Side-chain replacements in a nanobody against YciN

The starting nanobody covered a loop and one face of a helix on the protein YciN from Erwiniaceae, a surface offering hydrophobic side chains and exposed backbone. Nothing here was measured: the structures were predicted, and the effect of each replacement was inferred from how the modelled interface was rated.

Target: MSQQQAVNREHLLALAREMIVNHPDYFTGLSVDDVEQKGDVLVFRGNYYLDDQGLATAKSTTVFNVYKALAVNLSARYRLEK

Starting nanobody: QVQLVESGGGLVQAGGSLRLSCAASGSISSNTRMGWYRQAPGKQRELVAAIFSFGLALYADSVKGRFTISRDNAKNTVYLQMNSLKPGDTAVYYCNLQNLLPSGVENYWGQGTQVTVSS

Folding the sequences together gives this model.
Amino acid sequence: MSQQQAVNREHLLALAREMIVNHPDYFTGLSVDDVEQKGDVLVFRGNYYLDDQGLATAKSTTVFNVYKALAVNLSARYRLEK
Amino acid sequence: QVQLVESGGGLVQAGGSLRLSCAASGSISSNTRMGWYRQAPGKQRELVAAIFSFGLALYADSVKGRFTISRDNAKNTVYLQMNSLKPGDTAVYYCNLQNLLPSGVENYWGQGTQVTVSS
Repeated sequence: MSQQQAVNREHLLALAREMIVNHPDYFTGLSVDDVEQKGDVLVFRGNYYLDDQGLATAKSTTVFNVYKALAVNLSARYRLEK
Repeated sequence: QVQLVESGGGLVQAGGSLRLSCAASGSISSNTRMGWYRQAPGKQRELVAAIFSFGLALYADSVKGRFTISRDNAKNTVYLQMNSLKPGDTAVYYCNLQNLLPSGVENYWGQGTQVTVSS
């Protein structure tokens, strides 16, 4: 049975982007820019679609929910190498 | 509805520190953004710092390295530690909470707490 497999950043971002474009709530422009390892959890980062006062918008709620799903799914199987 | 109770404002000398707190109660979602905005007389309200329930923190450039935002999710409370205060930090500081829902974003604001930094 698999434990966390170490993979490089570029591979993790590719896996995440594949999950994003197949997500039922996908919208054009939804993506990730980076990932980091915090303990046993992967944390994805990108455009949160905040307004010009830094407040979250409706797109922000989608981004947040998708990034949470990425973290839950990918952290179960993968760990960022190095 | 959500109620926000702010505390910790006051008068402090330049170089000093203050810690603001904001406790939220009511219909709070599992996904939230809490933060602090400030408004000085004659100026537009501006973001100071915000933190999501999942831990991402955002800061205005003018406060990076001096202010730290944190939250206690069990208490639905956000804190702003303000160090190395300058007279330019003088403003009314408002707590903000956003419920991040599938249907959209709900916004709630506190009544504000005055921070005055004297030279």

Numbering runs sequentially along each chain, without an antibody scheme, and residues belong to the nanobody unless labelled as the target's. At the start, framework Y37 and W109 and CDR3's Q98 gathered around target L55 in the loop. N31 and F54 lay against target F64 on the helix, with L100 on target T61 nearby.

Mutant 1. L101Y seemed to leave predicted affinity intact. This CDR3 leucine only grazed target T61, and tyrosine did the same, so the larger ring apparently found nothing more to grip. The starting sequence remained the best design so far.

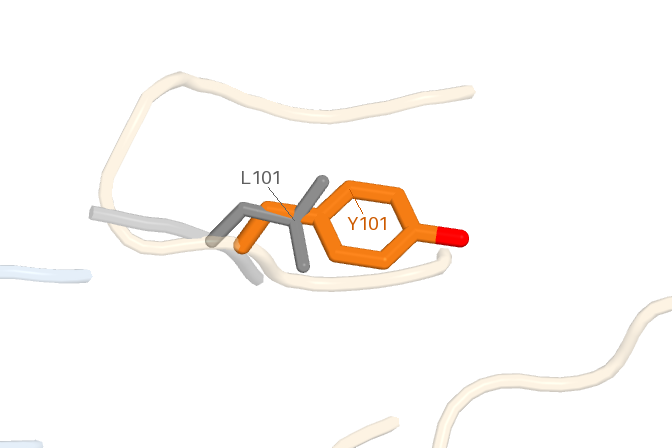
L101Y, in the close-up colours of gray for old side chains, orange for new and blue for the target, which here has no residue near enough to draw. Each close-up shows one of several predicted models, with close polar atoms joined by dashes; the text follows the consensus of the predictions, so the two can differ.

Mutant 2. L100R+N107W, both in CDR3, was predicted to bind less well than the best design so far. L100 had rested on target T61, while N107 only brushed target L55. The mutant could not be placed reliably on the target and was dropped. Burying a charge or adding a bulky ring could each have been responsible.

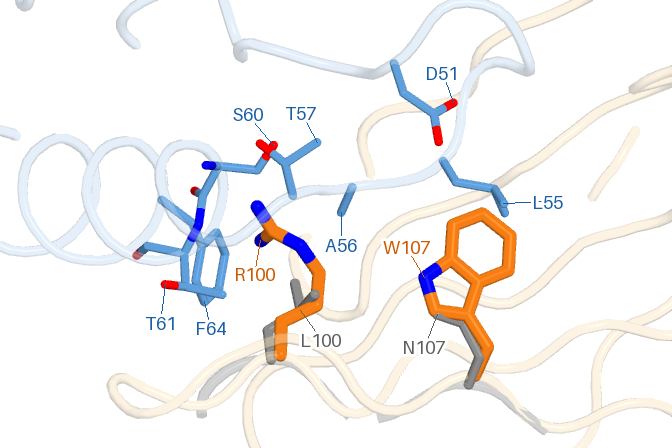
L100R+N107W overlaid on the earlier pose, with target L55, T61 and F64.

Mutant 3. N31I did not alter the computed affinity and was not kept. In CDR1, asparagine had leaned on target F64, whereas isoleucine just reached target N65. L100 picked up a contact with target F64, perhaps offsetting the loss.

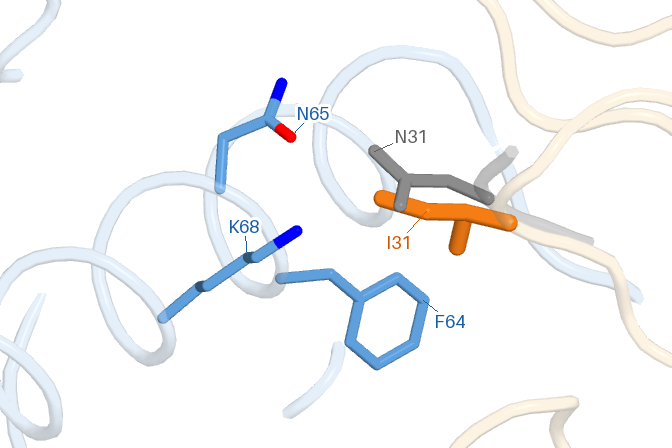
N31I with target F64, N65 and K68.

Mutant 4. With N31K+L100P, the nanobody was expected to bind less tightly, so both were discarded. The original residues had contacted target F64 and T61, respectively, and no trustworthy pose emerged without them. Lysine might have been repelled by nearby target K68, or proline might have distorted CDR3.

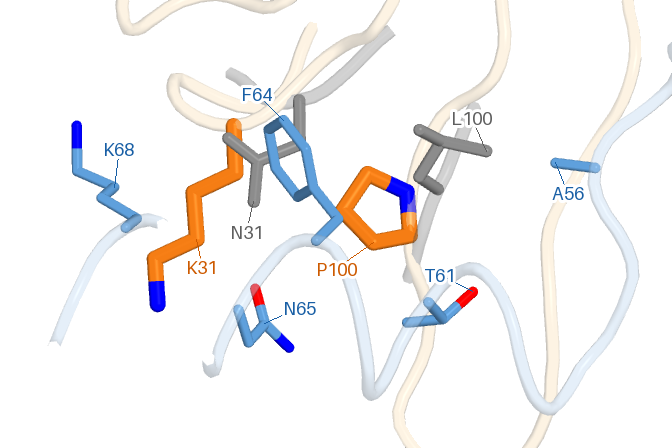
N31K+L100P with target T61, F64 and K68.

Mutant 5. F54Y+L100E appeared to diminish affinity in the model and was set aside. CDR2's F54 had sat on target F64 and L100 on target T61, but the mutant's placement was uncertain. Trading a hydrophobic contact for a carboxylate seemed the harsher change, though the pair could not establish that.

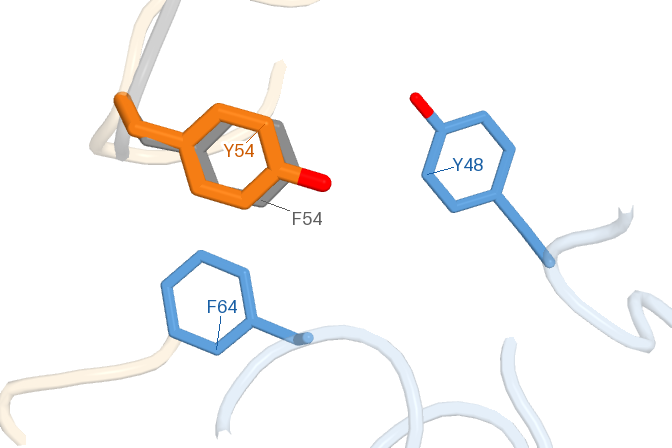
F54Y overlaid on the earlier pose, with target Y48 and F64.

Mutant 6. N31L+R33Y, both in CDR1, was predicted to match the best design so far. Tyrosine preserved R33's hydrogen bond to the backbone of target G54 and added packing on target L50 and F64, which L100 also reached. However, leucine at 31 only skimmed the helix, and Y37, Q98 and V105 each lost a contact with the target loop. Gains and losses may have cancelled, and neither replacement was kept.

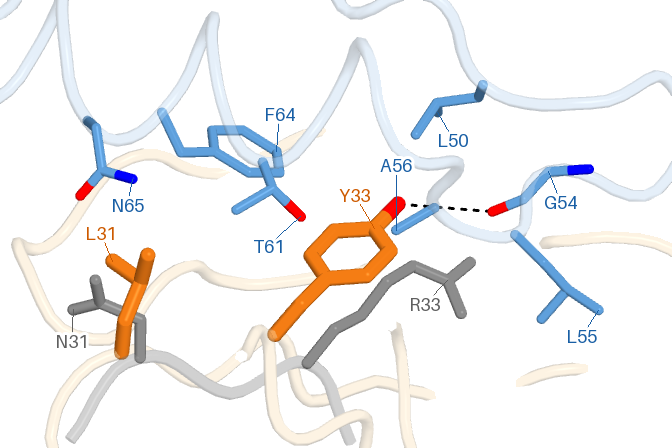
N31L+R33Y with target L50, G54 and F64.

Mutant 7. L58I+L101V made no real difference to the modelled affinity and was left behind. Position 58 in CDR2 grazed target L50 before and after, as position 101 did target T61. Such light contacts probably cared little about side-chain branching.

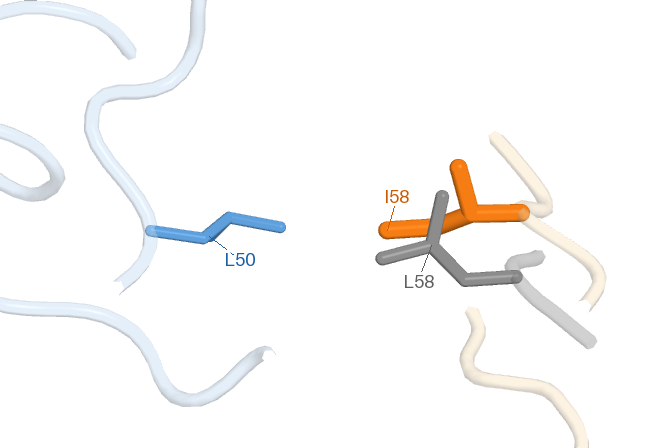
L58I with target L50.

Mutant 8. With S53T+L56P in CDR2, the nanobody was expected to bind much as before. Neither serine nor threonine at 53 made lasting contact. L56 had lain on target Y48; proline instead met target V43 and R45 on a strand, while F52 took over target Y48. This looked like an even exchange, and it was not adopted.

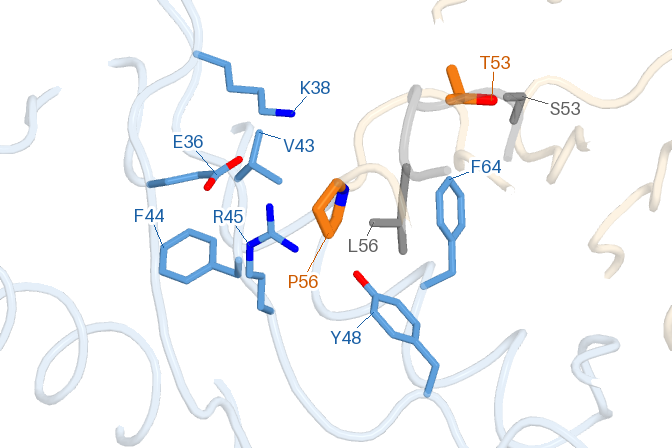
S53T+L56P with target V43, R45 and Y48.

Mutant 9. F52Y+F54V seemed to lower predicted affinity and was rejected. F52 had only brushed target L50, while F54 had pressed on target F64. The mutant had no dependable pose. Valine may have been too short to reach the helix, but the added hydroxyl at 52 could also have mattered.

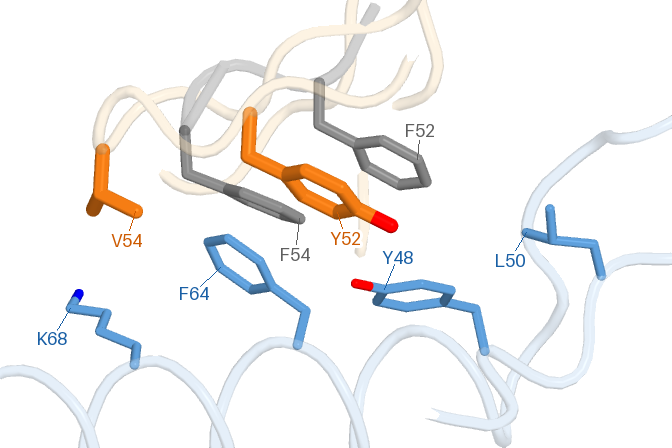
F52Y+F54V with target Y48, L50 and F64.

Mutant 10. N31D+F54Y was computed to be level with the best design so far, still the starting sequence, and did not replace it. Position 31 traded packing on target F64 for a salt bridge with target K68. Tyrosine stayed on target F64, as phenylalanine had, and L100 joined it. That tolerance of tyrosine pointed more suspicion at L100E in mutant 5.

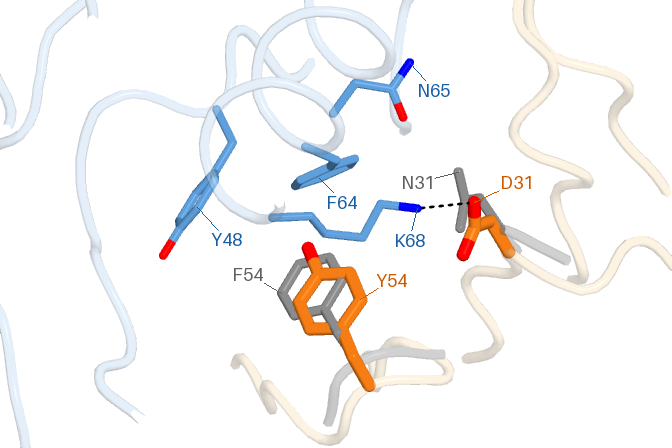
N31D+F54Y with target F64 and K68.

Mutant 11. L100R+L101R decreased the predicted affinity and went no further. The two leucines had faced target T61, the first closely and the second loosely, and the arginines gave no convincing pose. Since position 101 had accepted tyrosine and valine, L100 was the likelier sensitive site, although it was never replaced alone.

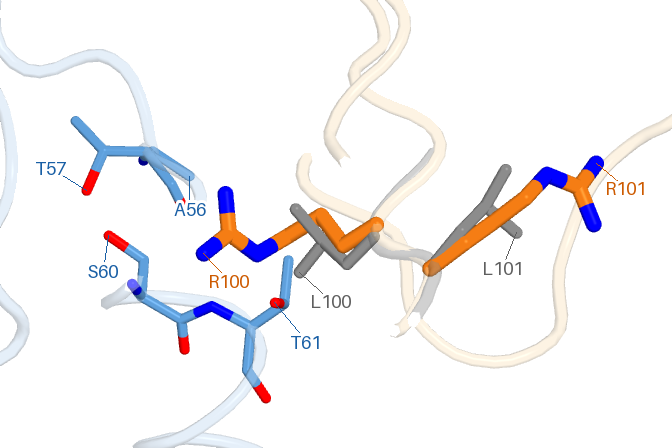
L100R+L101R overlaid on the earlier pose, with target T57, S60 and T61.

Mutant 12. With F54M+L56N, the nanobody was expected to bind more tightly, and this became the best design so far. Flexible methionine kept phenylalanine's contact with target F64 and extended to target Y67 and K68. Asparagine exchanged leucine's packing on target Y48 for a hydrogen bond to it, lay against target V43, and hydrogen-bonded to the backbone of target F44. An amide suits exposed strand backbone because it can satisfy polar groups that leucine cannot. F52 also gained target Y48, and L100 target F64. Either replacement, or both, could have driven the gain.

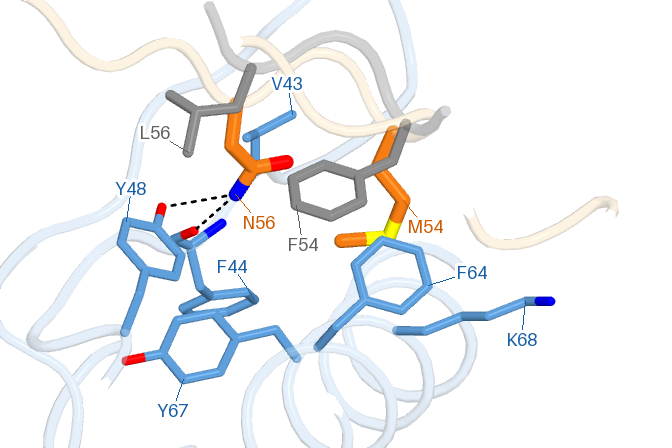
F54M+L56N with target V43, F44, Y48, F64, Y67 and K68.

Mutant 13. N31D, added to that design, seemed to enhance predicted affinity and was carried forward. Asparagine had packed on target F64 and hydrogen-bonded to target N65. Aspartate gave up that bond but formed a salt bridge with target K68. Unlike in mutant 10, it also held on to target F64, which may explain why it helped here.

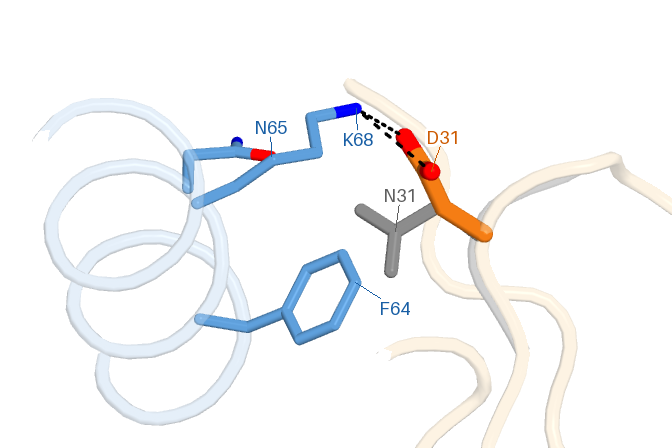
N31D with target F64, N65 and K68.

Mutant 14. R33L was predicted to outperform the best design so far and took its place. Arginine's hydrogen bond to the backbone of target G54 vanished, and leucine made only glancing contact with target L50 and A56. Meanwhile Y37 settled against target G54, and V105 moved from target T57 to A56. A smaller, uncharged residue may have let the target loop seat better, an effect the bulky tyrosine of mutant 6 had not shown.

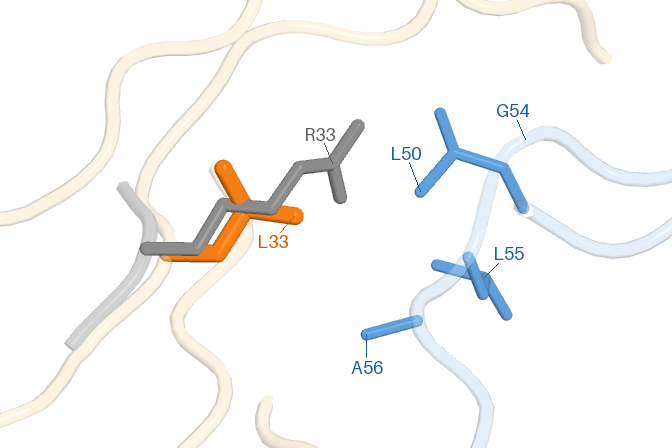
R33L with target L50, G54, L55 and A56.

Mutant 15. F52H left the computed affinity about the same and was not kept. Phenylalanine had spanned target Y48 and F64, whereas the smaller histidine retained only the latter. L33 and N56 gained contact with target F64 as D31 and M54 lost it, and the salt bridge to target K68 disappeared. The contacts did not readily explain why this cost so little.

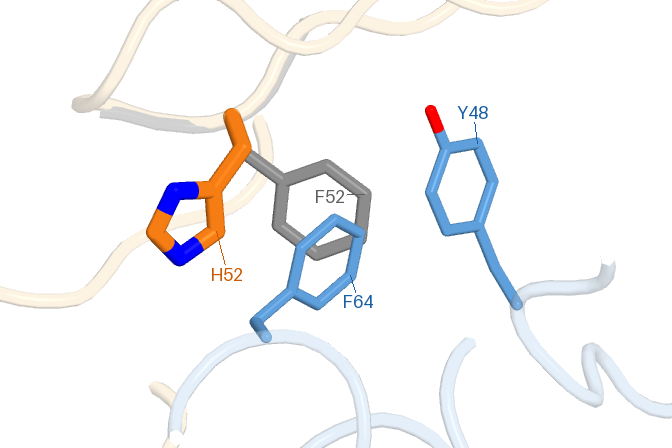
F52H with target Y48 and F64.

Mutant 16. With N56L, the nanobody was expected to bind far less tightly, so asparagine stayed. Leucine lay on target R45 and Y48 instead of V43 and could not hydrogen-bond to the backbone of target F44. M54 also lost target K68, and G55 lost its backbone hydrogen bond to target K38. This reversal isolated position 56 and suggested that its amide anchored the surrounding stretch of CDR2.

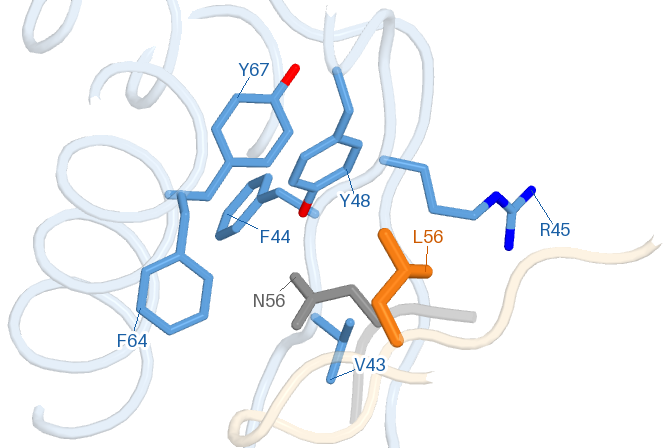
N56L with target V43, F44, R45 and Y48.

Mutant 17. G55N+N107P appeared to raise affinity in the model, and both were kept. Position 55 made the same backbone hydrogen bond to target K38 before and after, while proline at 107 lost asparagine's faint contact with target L55. These contacts did not account for the gain. Stiffer loops were one possibility, but neither replacement was tested alone.

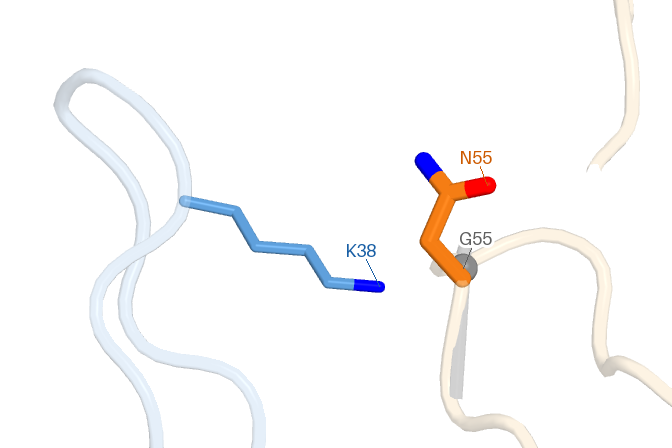
G55N with target K38.

Mutant 17 was the best design overall. It carried N31D+R33L+F54M+G55N+L56N+N107P, had a confidently modelled interface, and was predicted to bind far better than the start.

Final nanobody: QVQLVESGGGLVQAGGSLRLSCAASGSISSDTLMGWYRQAPGKQRELVAAIFSMNNALYADSVKGRFTISRDNAKNTVYLQMNSLKPGDTAVYYCNLQNLLPSGVEPYWGQGTQVTVSS

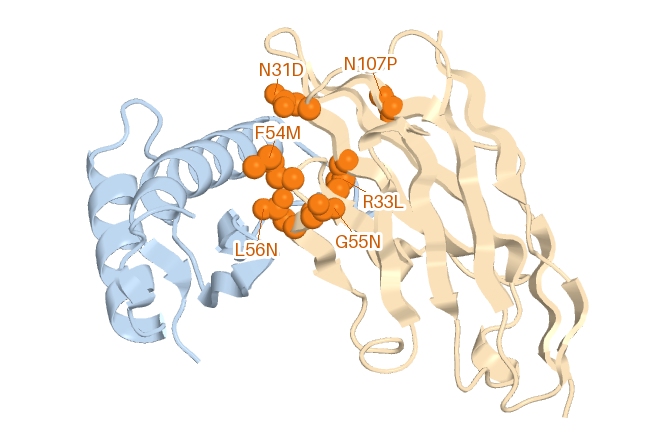
The final complex, with the target in pale blue, the nanobody in pale orange and side chains that differ from the start as orange spheres.

Taken together, the predictions favored a small amide at 56 that hydrogen-bonded to the backbone of target F44, with the backbone of 55 reaching target K38. On the helix, they favored hydrophobic cover for target F64 from F52, M54 and L100, alongside an acidic residue at 31 for target K68. At the target loop, Y37 and W109 enclosed target L55, Y37 and Q98 bonded to the backbone of target G54 and A56, and leucine was preferred to arginine at 33. The clearest thing to avoid was leucine at 56 once CDR2 had engaged the strand. Charged residues or proline at 100, and F52Y+F54V, also fared poorly, though that evidence came only from paired replacements.